The target was a globin from Endozoicomonas, possibly a single domain of the protein.

Target sequence: METEYTPIFNDSFQRCTGDPDFLDRFYRIFLSSSEEVKAKFSHTDMQLQKKIMLKSLAYMVHANINPASIHKTAINHDKHHLNIAPHFYELWLDSMIQAVEQTDPCFNEKVAQAWRETLQPGINHMIKQYHAS

Starting antibody Fv, numbered sequentially along each chain: VH: QVQLQESGPGLVKPSETLSLTCSISGVSISGYFWSWIRQSPGKGLEWIGYIHFLGFRIYNPSLKSRLTISVDTSKNQFSLKITSVTAADTAVYYCASLEGDSLSYFDYWGQGTPVTVSS VL: EIVLTQSPATLSVSPGGRASLSCRASQSVDDDLSWYQQKPGQAPRLVIYGTSNRATDISPRFSGSRSGTDFNLTISRMQSGDFAVYFCQQGDDLPYTFGQGTKLEIK

Co-folded model of the target and the binder:
Amino acid sequence: METEYTPIFNDSFQRCTGDPDFLDRFYRIFLSSSEEVKAKFSHTDMQLQKKIMLKSLAYMVHANINPASIHKTAINHDKHHLNIAPHFYELWLDSMIQAVEQTDPCFNEKVAQAWRETLQPGINHMIKQYHAS
Amino acid sequence: QVQLQESGPGLVKPSETLSLTCSISGVSISGYFWSWIRQSPGKGLEWIGYIHFLGFRIYNPSLKSRLTISVDTSKNQFSLKITSVTAADTAVYYCASLEGDSLSYFDYWGQGTPVTVSS
Amino acid sequence: EIVLTQSPATLSVSPGGRASLSCRASQSVDDDLSWYQQKPGQAPRLVIYGTSNRATDISPRFSGSRSGTDFNLTISRMQSGDFAVYFCQQGDDLPYTFGQGTKLEIK
């Protein structure tokens, strides 16, 4: 339930979201990670996407306790339209951790692991839902 | 029946720390999101921040440098601290639950506790 | 941050009448707008969430609607318990913000 990573993640998250450029760094990194990702966002309101991302992170934190809490998928439950394949979640998580590295003055390998451990259960649930559809 | 009750000193001196506790009964604090909101004649209702029961928290940027919101699951309580208070922090302080499916509105509220910042 | 502008500041309605309260958002808030009722000395009480959904135990006399960034709360057949201050609140973007209120008073 709680792990040694829980307080580390919570403090890092607070430091990162206190920086108004954090999500801008995330999206810059994420959109640069793949031409396929970049194409999916080519006509997107990026201010809206930052709002969606903050709510998604809150749901992902809750999924660490109850994975079913995100079964209605925060980003877009229109699976037939967006069809978010599992490899996108790997790019997403790697991009998030890179944004944390660029933002958190206390960043180290333990912080990176805390973000991975905290976000991975929600990612696993999203991947399972993808394969079941 | 879910009940939230704020408690803490009603008078705080300028430059000191405002400290409040919300006691929750009728439901476990675990599994939910909780928020602080204040109301003053000058600024009306103002959202302060929310906390998940495991400590994940988001603060209103206007206050974030002075805020700490904490949770104590063993006591079924969460708390608010605001450092370096001024007269602008005089308000009625409410704790509330943040609805967990949408994270968009506050369904249960405490009665509110007035806090005055004065010499 | 998103500004919610409520109008009118005060609305006088006779018992049994109909009230319509307006809330305009400075930008899109999708459907993430809620309404709260507050009586003197009491905490706000949720009335409407998600634009048009009534909270638990709220009379069908209360309804909410939206046109773009303009939101309305309508109360039909006004009863004595409906005279209060009403606040709108958006939950679409952080920080969450509230309107300044409309006082609904007996005419």
């Amino acid at each position: 339930m709680e792990t040694e990573y829980t307080p580390i993640f919570n403090d890092s998250f607070q430091r990162c979201t206190g920086d108004p450029d954090f999500l801008d760094r995330f999206y810059r990194i994420f959109l640069s990670s793949s031409e396929e990702v970049k194409a999916k966002f080519s006509h997107t309101d990026m201010q809206l996407q930052k709002k969606i991302m903050l709510k998604s992170l809150a749901y992902m934190v809750h999924a660490n306790i109850n994975p079913a809490s995100i079964h209605k998928t925060a980003i877009n439950h229109d699976k037939h339209h967006l069809n978010i394949a599992p490899h996108f979640y790997e790019l997403w998580l790697d991009s998030m951790i890179q944004a944390v590295e660029q933002t958190d003055p206390c960043f180290n390998e333990k912080v990176a692991q805390a973000w991975r451990e905290t976000l991975q259960p929600g990612i696993n649930h999203m991947i399972k839902q993808y394969h079941a559809s | 029946q879910v009940q939230l009750q704020e408690s803490g000193p009603g008078l705080v001196k300028p430059s000191e720390t405002l400290s409040l506790t919300c006691s929750i009964s009728g439901v476990s604090i675990s599994g939910y999101f909780w928020s602080w909101i204040r109301q003053s004649p000058g600024k009306g209702l103002e959202w302060i921040g929310y906390i998940h029961f495991l400590g994940f928290r988001i603060y209103n940027p206007s206050l974030k440098s002075r805020l700490t919101i904490s949770v104590d699951t063993s006591k079924n309580q969460f708390s608010l601290k605001i450092t370096s208070v001024t007269a602008a922090d005089t308000a009625v302080y409410y704790c509330a639950s943040l609805e967990g499916d949408s994270l968009s509105y506050f369904d249960y509220w405490g009665q509110g506790t007035p806090v005055t910042v004065s010499s | 941050e998103i500004v919610l502008t409520q109008s009118p500041a005060t609305l006088s309605v006779s018992p049994g009448g109909r009230a319509s309260l307006s809330c305009r958002a400075s930008q899109s808030v999708d459907d993430d707008l809620s309404w709260y009722q507050q009586k003197p000395g009491q905490a706000p009480r949720l009335v409407i969430y998600g634009t048009s959904n009534r909270a638990t135990d709220i009379s069908p006399r209360f309804s909410g609607s939206r046109s773009g960034t303009d939101f309305n709360l309508t109360i039909s057949r006004m009863q004595s318990g409906d005279f209060a201050v009403y606040f709108c609140q958006q939950g679409d973007d952080l920080p969450y913000t509230f309107g300044q209120g409309t006082k609904l008073e007996i005419k």

All structures and binding outcomes here came from computational prediction rather than measurement.

## Design 1

Heavy-chain glycine 100, in CDR-H3, had no steady target contact and was mutated to methionine. Predicted affinity increased greatly, and this became the working design. Met100 packed against target His62, so its long, flexible side chain probably reached surface that glycine had left uncovered.

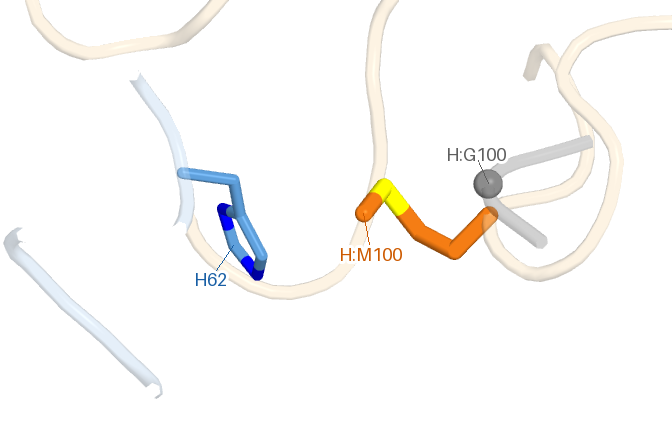
Heavy-chain glycine 100 to methionine beside target His62, with the old side chain in gray, the new one in orange and the target in blue. Each close-up shows one of several predicted models, with close polar atoms joined by dashes; the text counts only contacts that most of the models share.

## Design 2

Heavy-chain phenylalanine 56 was changed to glutamate, and light-chain serine 28 to arginine. Phe56, in CDR-H2, had lain against target Phe9, Phe13, Ala58 and Val61, its backbone hydrogen-bonded to Asn10. Ser28 had only grazed target Lys51.

The pair was far inferior by the score and was dropped. No reliable binding arrangement emerged. A carboxylate would plausibly be costly to bury in that hydrophobic patch, though an arginine near Lys51 may also have hurt.

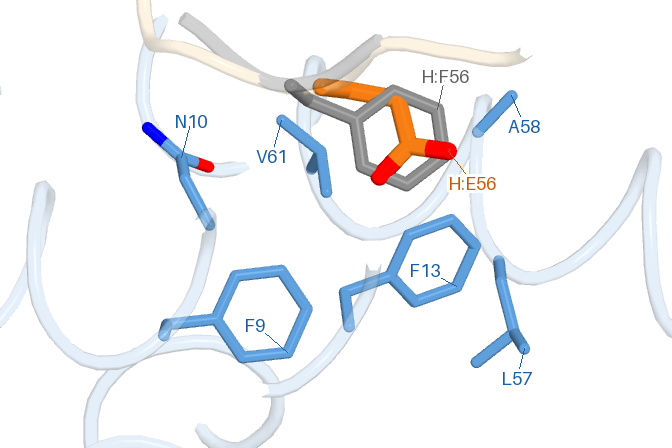
Heavy-chain phenylalanine 56 to glutamate, overlaid on the earlier pose, with target Phe9, Phe13, Ala58 and Val61.

## Design 3

Heavy-chain phenylalanine 53, which rested on target Ile65 from CDR-H2, became tyrosine. This underperformed in silico and was not kept. Tyr53 still rested on Ile65, so the contacts did not explain the decline.

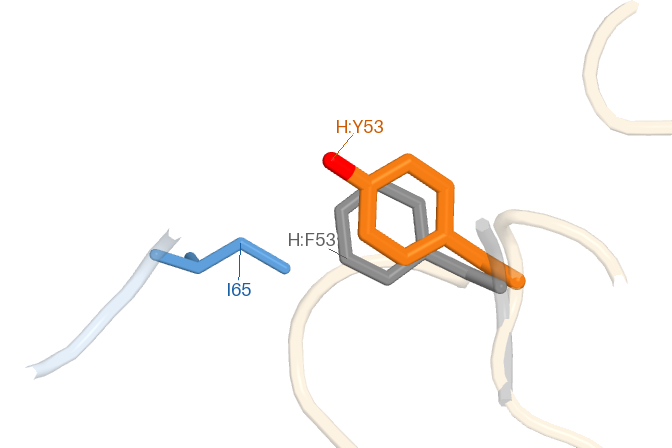
Heavy-chain phenylalanine 53 to tyrosine beside target Ile65.

## Design 4

The heavy-chain mutations were phenylalanine 56 to histidine and tyrosine 59 to serine. Phe56 had covered the hydrophobic patch around target Phe13, while Tyr59 had brushed target Gln14.

Together they were predicted to be very damaging and were discarded. The antibody's placement became uncertain. Histidine's smaller, more polar ring may have suited the patch poorly, although the serine could have contributed.

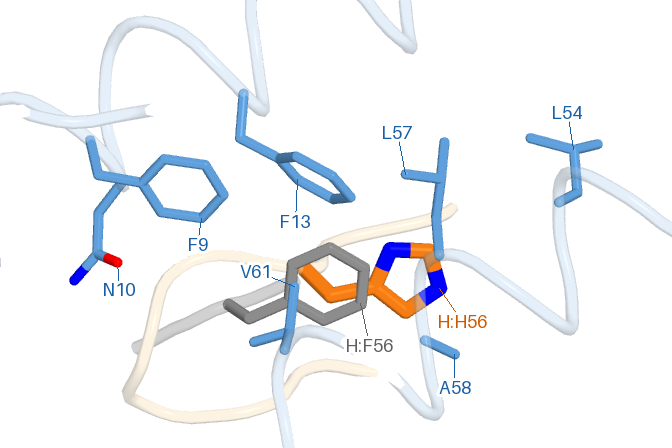
Heavy-chain phenylalanine 56 to histidine among target Phe9, Phe13, Ala58 and Val61.

## Design 5

This design combined heavy-chain tyrosine 59 to asparagine with heavy-chain leucine 103 to methionine. Tyr59 had lightly touched target Gln14. Leu103, in CDR-H3, had packed on target Tyr59 and hydrogen-bonded through its backbone to Lys55.

Predicted affinity decreased sharply, and neither was retained. Asn59 still skimmed Gln14, and Met103 kept leucine's contacts while adding target Ala58, leaving no evident cause for the loss.

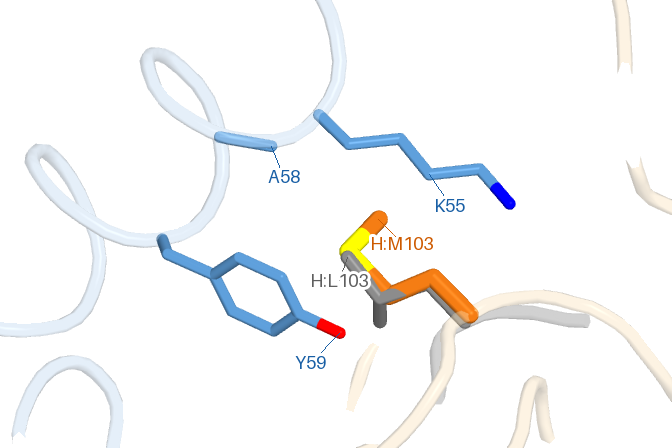
Heavy-chain leucine 103 to methionine with target Lys55, Ala58 and Tyr59.

## Design 6

Heavy-chain glycine 55 was mutated to proline, and light-chain aspartate 93 to isoleucine. Gly55 had been marginally in contact with target Asn10, and Asp93, in CDR-L3, had leaned on target Lys51.

The result was much inferior by the score and was set aside. Pro55 engaged Asn10, and Ile93 touched target Leu48 and Lys51. However, salt bridges from heavy-chain Arg57 to target Asp11 and from light-chain Asp92 to Lys51 disappeared, as did a backbone hydrogen bond from heavy-chain Asp101 to target Tyr59. Added packing apparently could not offset these polar losses.

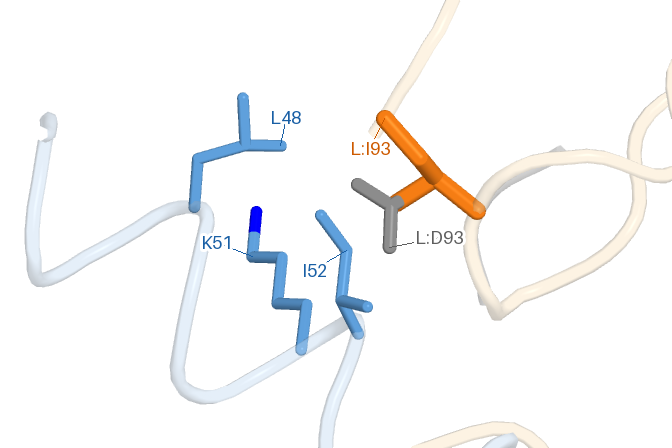
Light-chain aspartate 93 to isoleucine near target Leu48 and Lys51, with the old binder overlaid on the new pose.

## Design 7

In the light chain, glycine 91 became tyrosine and aspartate 93 became glutamine. The Gly91 backbone had hydrogen-bonded to target Lys55, and Asp93 had lain against Lys51.

This pair was expected to reduce affinity substantially and was rejected. Tyr91 kept the backbone bond, but Gln93 touched target Leu48 instead. The heavy chain lost the Arg57 salt bridge and the backbone bonds from Phe56 to target Asn10 and Ser102 to target Lys55. Extra bulk, or the loss of negative charge near the lysines, may have shifted the antibody.

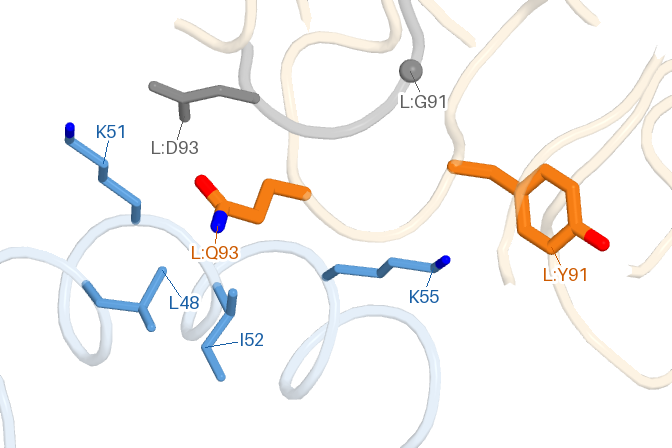
Light-chain glycine 91 to tyrosine and aspartate 93 to glutamine near target Leu48, Lys51 and Lys55.

## Design 8

Heavy-chain tyrosine 50 was changed to tryptophan, and heavy-chain leucine 54 to glutamine, both in CDR-H2. Tyr50 had scarcely reached target Ala58. Leu54 had contacted target Glu2 and Ile65, with a backbone hydrogen bond to Asn10.

The combination outperformed the working design in silico and replaced it. Trp50 packed on Ala58, while Gln54 gave up Glu2 but kept the other contacts. Heavy-chain Phe56 and Tyr59 settled against target Asn10 and Gln14, respectively, and the Met100 backbone bonded to target Tyr59. The larger ring may have filled a gap, but neither mutation was tested alone.

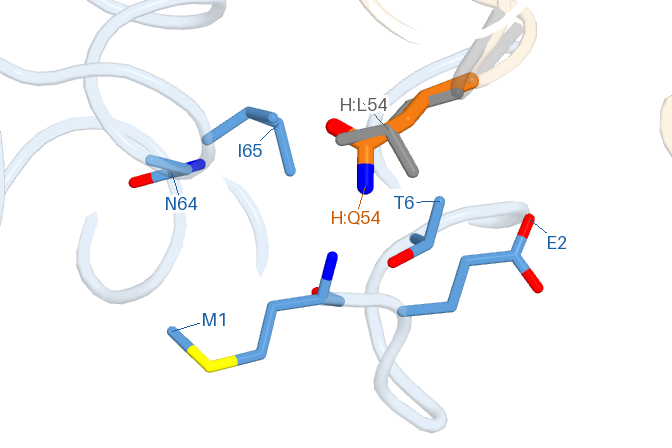
Heavy-chain leucine 54 to glutamine near target Glu2, Thr6 and Ile65.

## Design 9

The mutations were heavy-chain arginine 57 to tyrosine and light-chain glutamine 27 to aspartate. Arg57 had formed a salt bridge with target Asp11, hydrogen-bonded to the Asn10 backbone and packed on Gln14. Gln27 had grazed target Lys51.

Predicted affinity fell steeply, so the working design stayed. Tyr57 engaged only Gln14, and Asp27 had no steady contact. Losing the charged partner for Asp11 was the likeliest explanation.

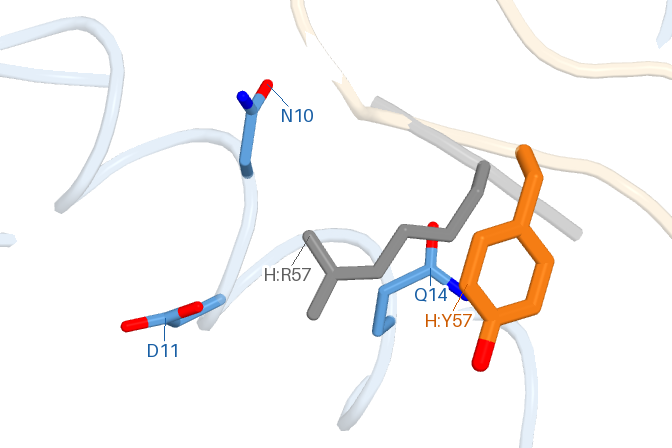
Heavy-chain arginine 57 to tyrosine with target Asn10, Asp11 and Gln14.

## Design 10

Heavy-chain arginine 57, the partner of target Asp11, was mutated to glutamate. Light-chain tyrosine 96, which just reached target Lys55, became tryptophan.

The design underperformed badly in silico and was abandoned. The complex could not be modelled with confidence. Glutamate would be expected to repel Asp11, though the bulkier Trp96 may have shared responsibility.

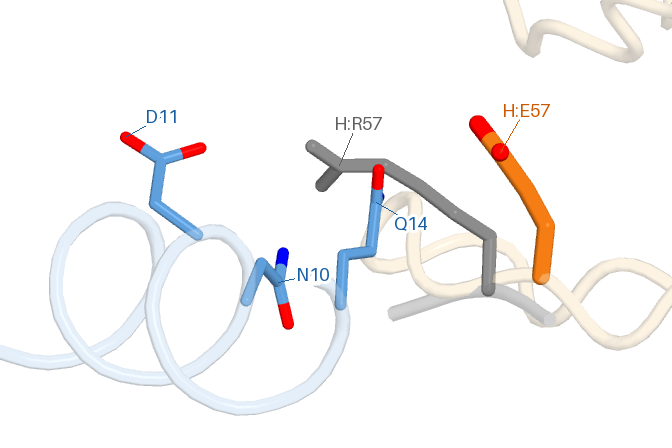
Heavy-chain arginine 57 to glutamate with target Asn10, Asp11 and Gln14.

## Design 11

In heavy-chain CDR-H3, leucine 103 was changed to glutamine and serine 104 to valine. Leu103 had packing contacts and backbone hydrogen bonds with target Lys55 and Tyr59, and Ser104 had hydrogen-bonded to Lys55.

These mutations were predicted to be highly damaging and were not adopted. Gln103 hardly reached Lys55, and Val104, lacking a hydroxyl, only packed against it. Heavy-chain Met100 lost target His62, and light-chain Gly91 lost its bond to Lys55. Exchanging the polar and nonpolar roles probably unseated the loop.

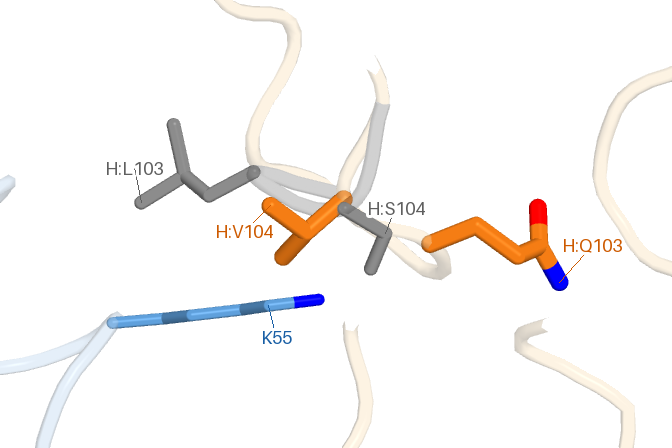
Heavy-chain leucine 103 to glutamine and serine 104 to valine at target Lys55, with the old binder overlaid on the new pose.

## Design 12

Heavy-chain aspartate 101 became threonine, and light-chain tyrosine 96 became arginine. The Asp101 backbone had bonded to target Tyr59, while Tyr96 had brushed target Lys55.

A large reduction in affinity was expected, and both were dropped. No dependable pose was found. The pair removed a negative charge and added a positive one, perhaps repelling Lys55, and the branched threonine may have disturbed CDR-H3.

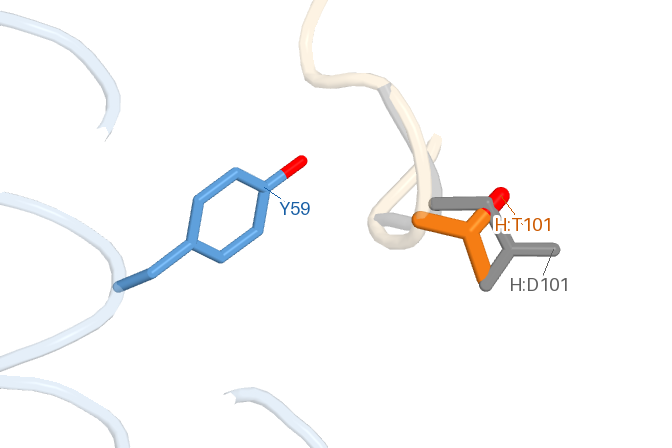
Heavy-chain aspartate 101 to threonine beside target Tyr59, overlaid on the earlier pose.

## Design 13

Heavy-chain phenylalanine 33, which sat against target Ala58 and His62 from CDR-H1, was mutated to histidine. It proved far inferior by the score and was not kept.

His33 retained His62 but lost Ala58. Heavy-chain His52 gained target Ile65, whereas Met100 lost its backbone bond to target Tyr59 and Leu103 its packing on Lys55. The larger, nonpolar ring had probably both covered Ala58 and supported CDR-H3.

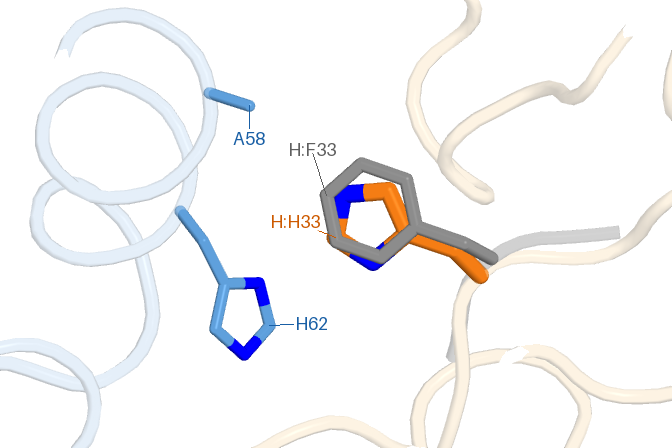
Heavy-chain phenylalanine 33 to histidine with target Ala58 and His62.

## Design 14

Heavy-chain phenylalanine 53 to tyrosine was paired with heavy-chain aspartate 107 to arginine. Phe53 had rested on target Ile65, and Asp107, in CDR-H3, had no steady target contact.

The pair was predicted to be advantageous and entered the working design. Tyr53 stayed on Ile65, and Arg107 made no lasting contact. Heavy-chain Trp50 gained packing on target Phe13, and Met100 on target Tyr59. Since Tyr53 alone had underperformed in design 3, Arg107 may have helped indirectly, or the intervening Trp50 and Gln54 may have made tyrosine more suitable.

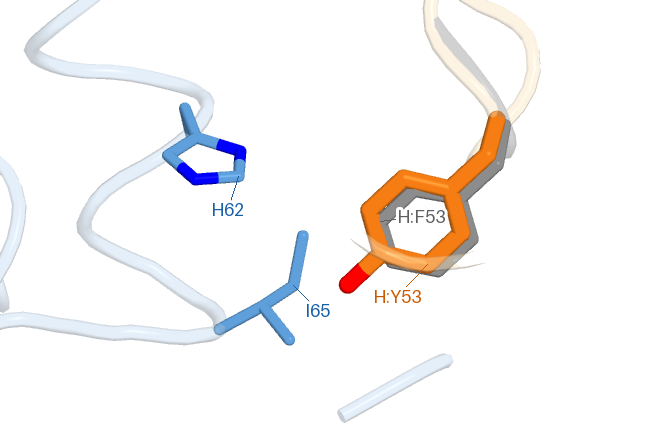
Heavy-chain phenylalanine 53 to tyrosine near target His62 and Ile65.

## Design 15

Heavy-chain phenylalanine 56 was changed to histidine, and light-chain glycine 91 to methionine. Phe56 had contacted target Phe9, Asn10, Phe13, Ala58 and Val61, and the Gly91 backbone had bonded to target Lys55.

Predicted affinity decreased greatly, and the working design stood. The binding geometry was unresolved, as with the earlier polar replacements of Phe56, although Met91 might also have crowded Lys55.

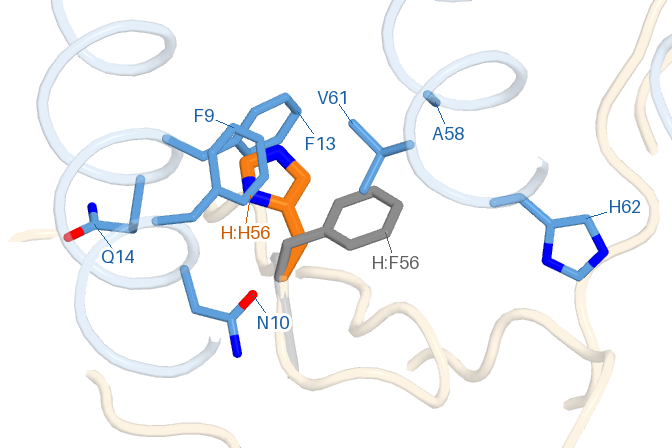
Heavy-chain phenylalanine 56 to histidine, overlaid on the earlier pose, with target Phe9, Phe13, Ala58 and Val61.

## Final design and target preferences

Design 14 was the best overall, far superior to the start by the score and with a confidently modelled interface. It carried heavy-chain Trp50, Tyr53, Gln54, Met100 and Arg107, with the light chain unchanged.

Final sequence: VH: QVQLQESGPGLVKPSETLSLTCSISGVSISGYFWSWIRQSPGKGLEWIGWIHYQGFRIYNPSLKSRLTISVDTSKNQFSLKITSVTAADTAVYYCASLEMDSLSYFRYWGQGTPVTVSS VL: EIVLTQSPATLSVSPGGRASLSCRASQSVDDDLSWYQQKPGQAPRLVIYGTSNRATDISPRFSGSRSGTDFNLTISRMQSGDFAVYFCQQGDDLPYTFGQGTKLEIK

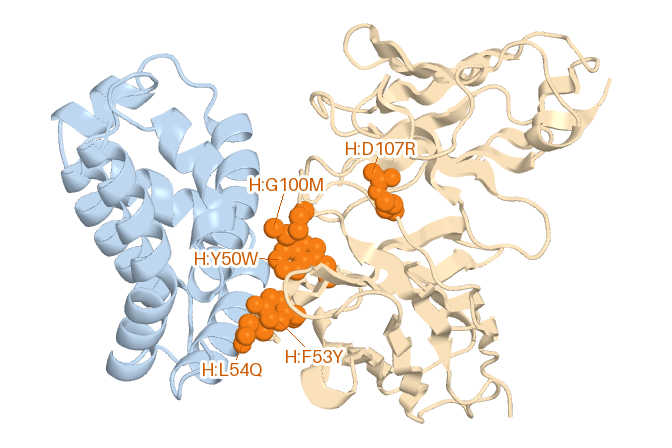
The final complex, with the target in pale blue, the binder in pale orange and side chains that differ from the start as orange spheres.

The predictions favored nonpolar coverage of the target's helices. In the heavy chain, this meant Phe56 on the Phe9, Phe13, Ala58 and Val61 patch, Phe33 and Trp50 over Ala58, Leu103 on target Tyr59, and Met100 reaching His62. An aromatic ring at position 53 covered target Ile65.

Around that core, they favored complementary polar groups. Heavy-chain Arg57 paired with target Asp11, and heavy-chain His52 and Ser104 hydrogen-bonded to target His62 and Lys55, respectively. Light-chain Asp32 and Asp92 paired with target Lys55 and Lys51, respectively.

The predictions disfavored polar replacements at heavy-chain positions 33, 56 and 103, loss of the positive charge at 57, bulk at light-chain 91 and removal of light-chain Asp93. Of these, only position 33 was tested alone, so the rest remained inferences from paired mutations.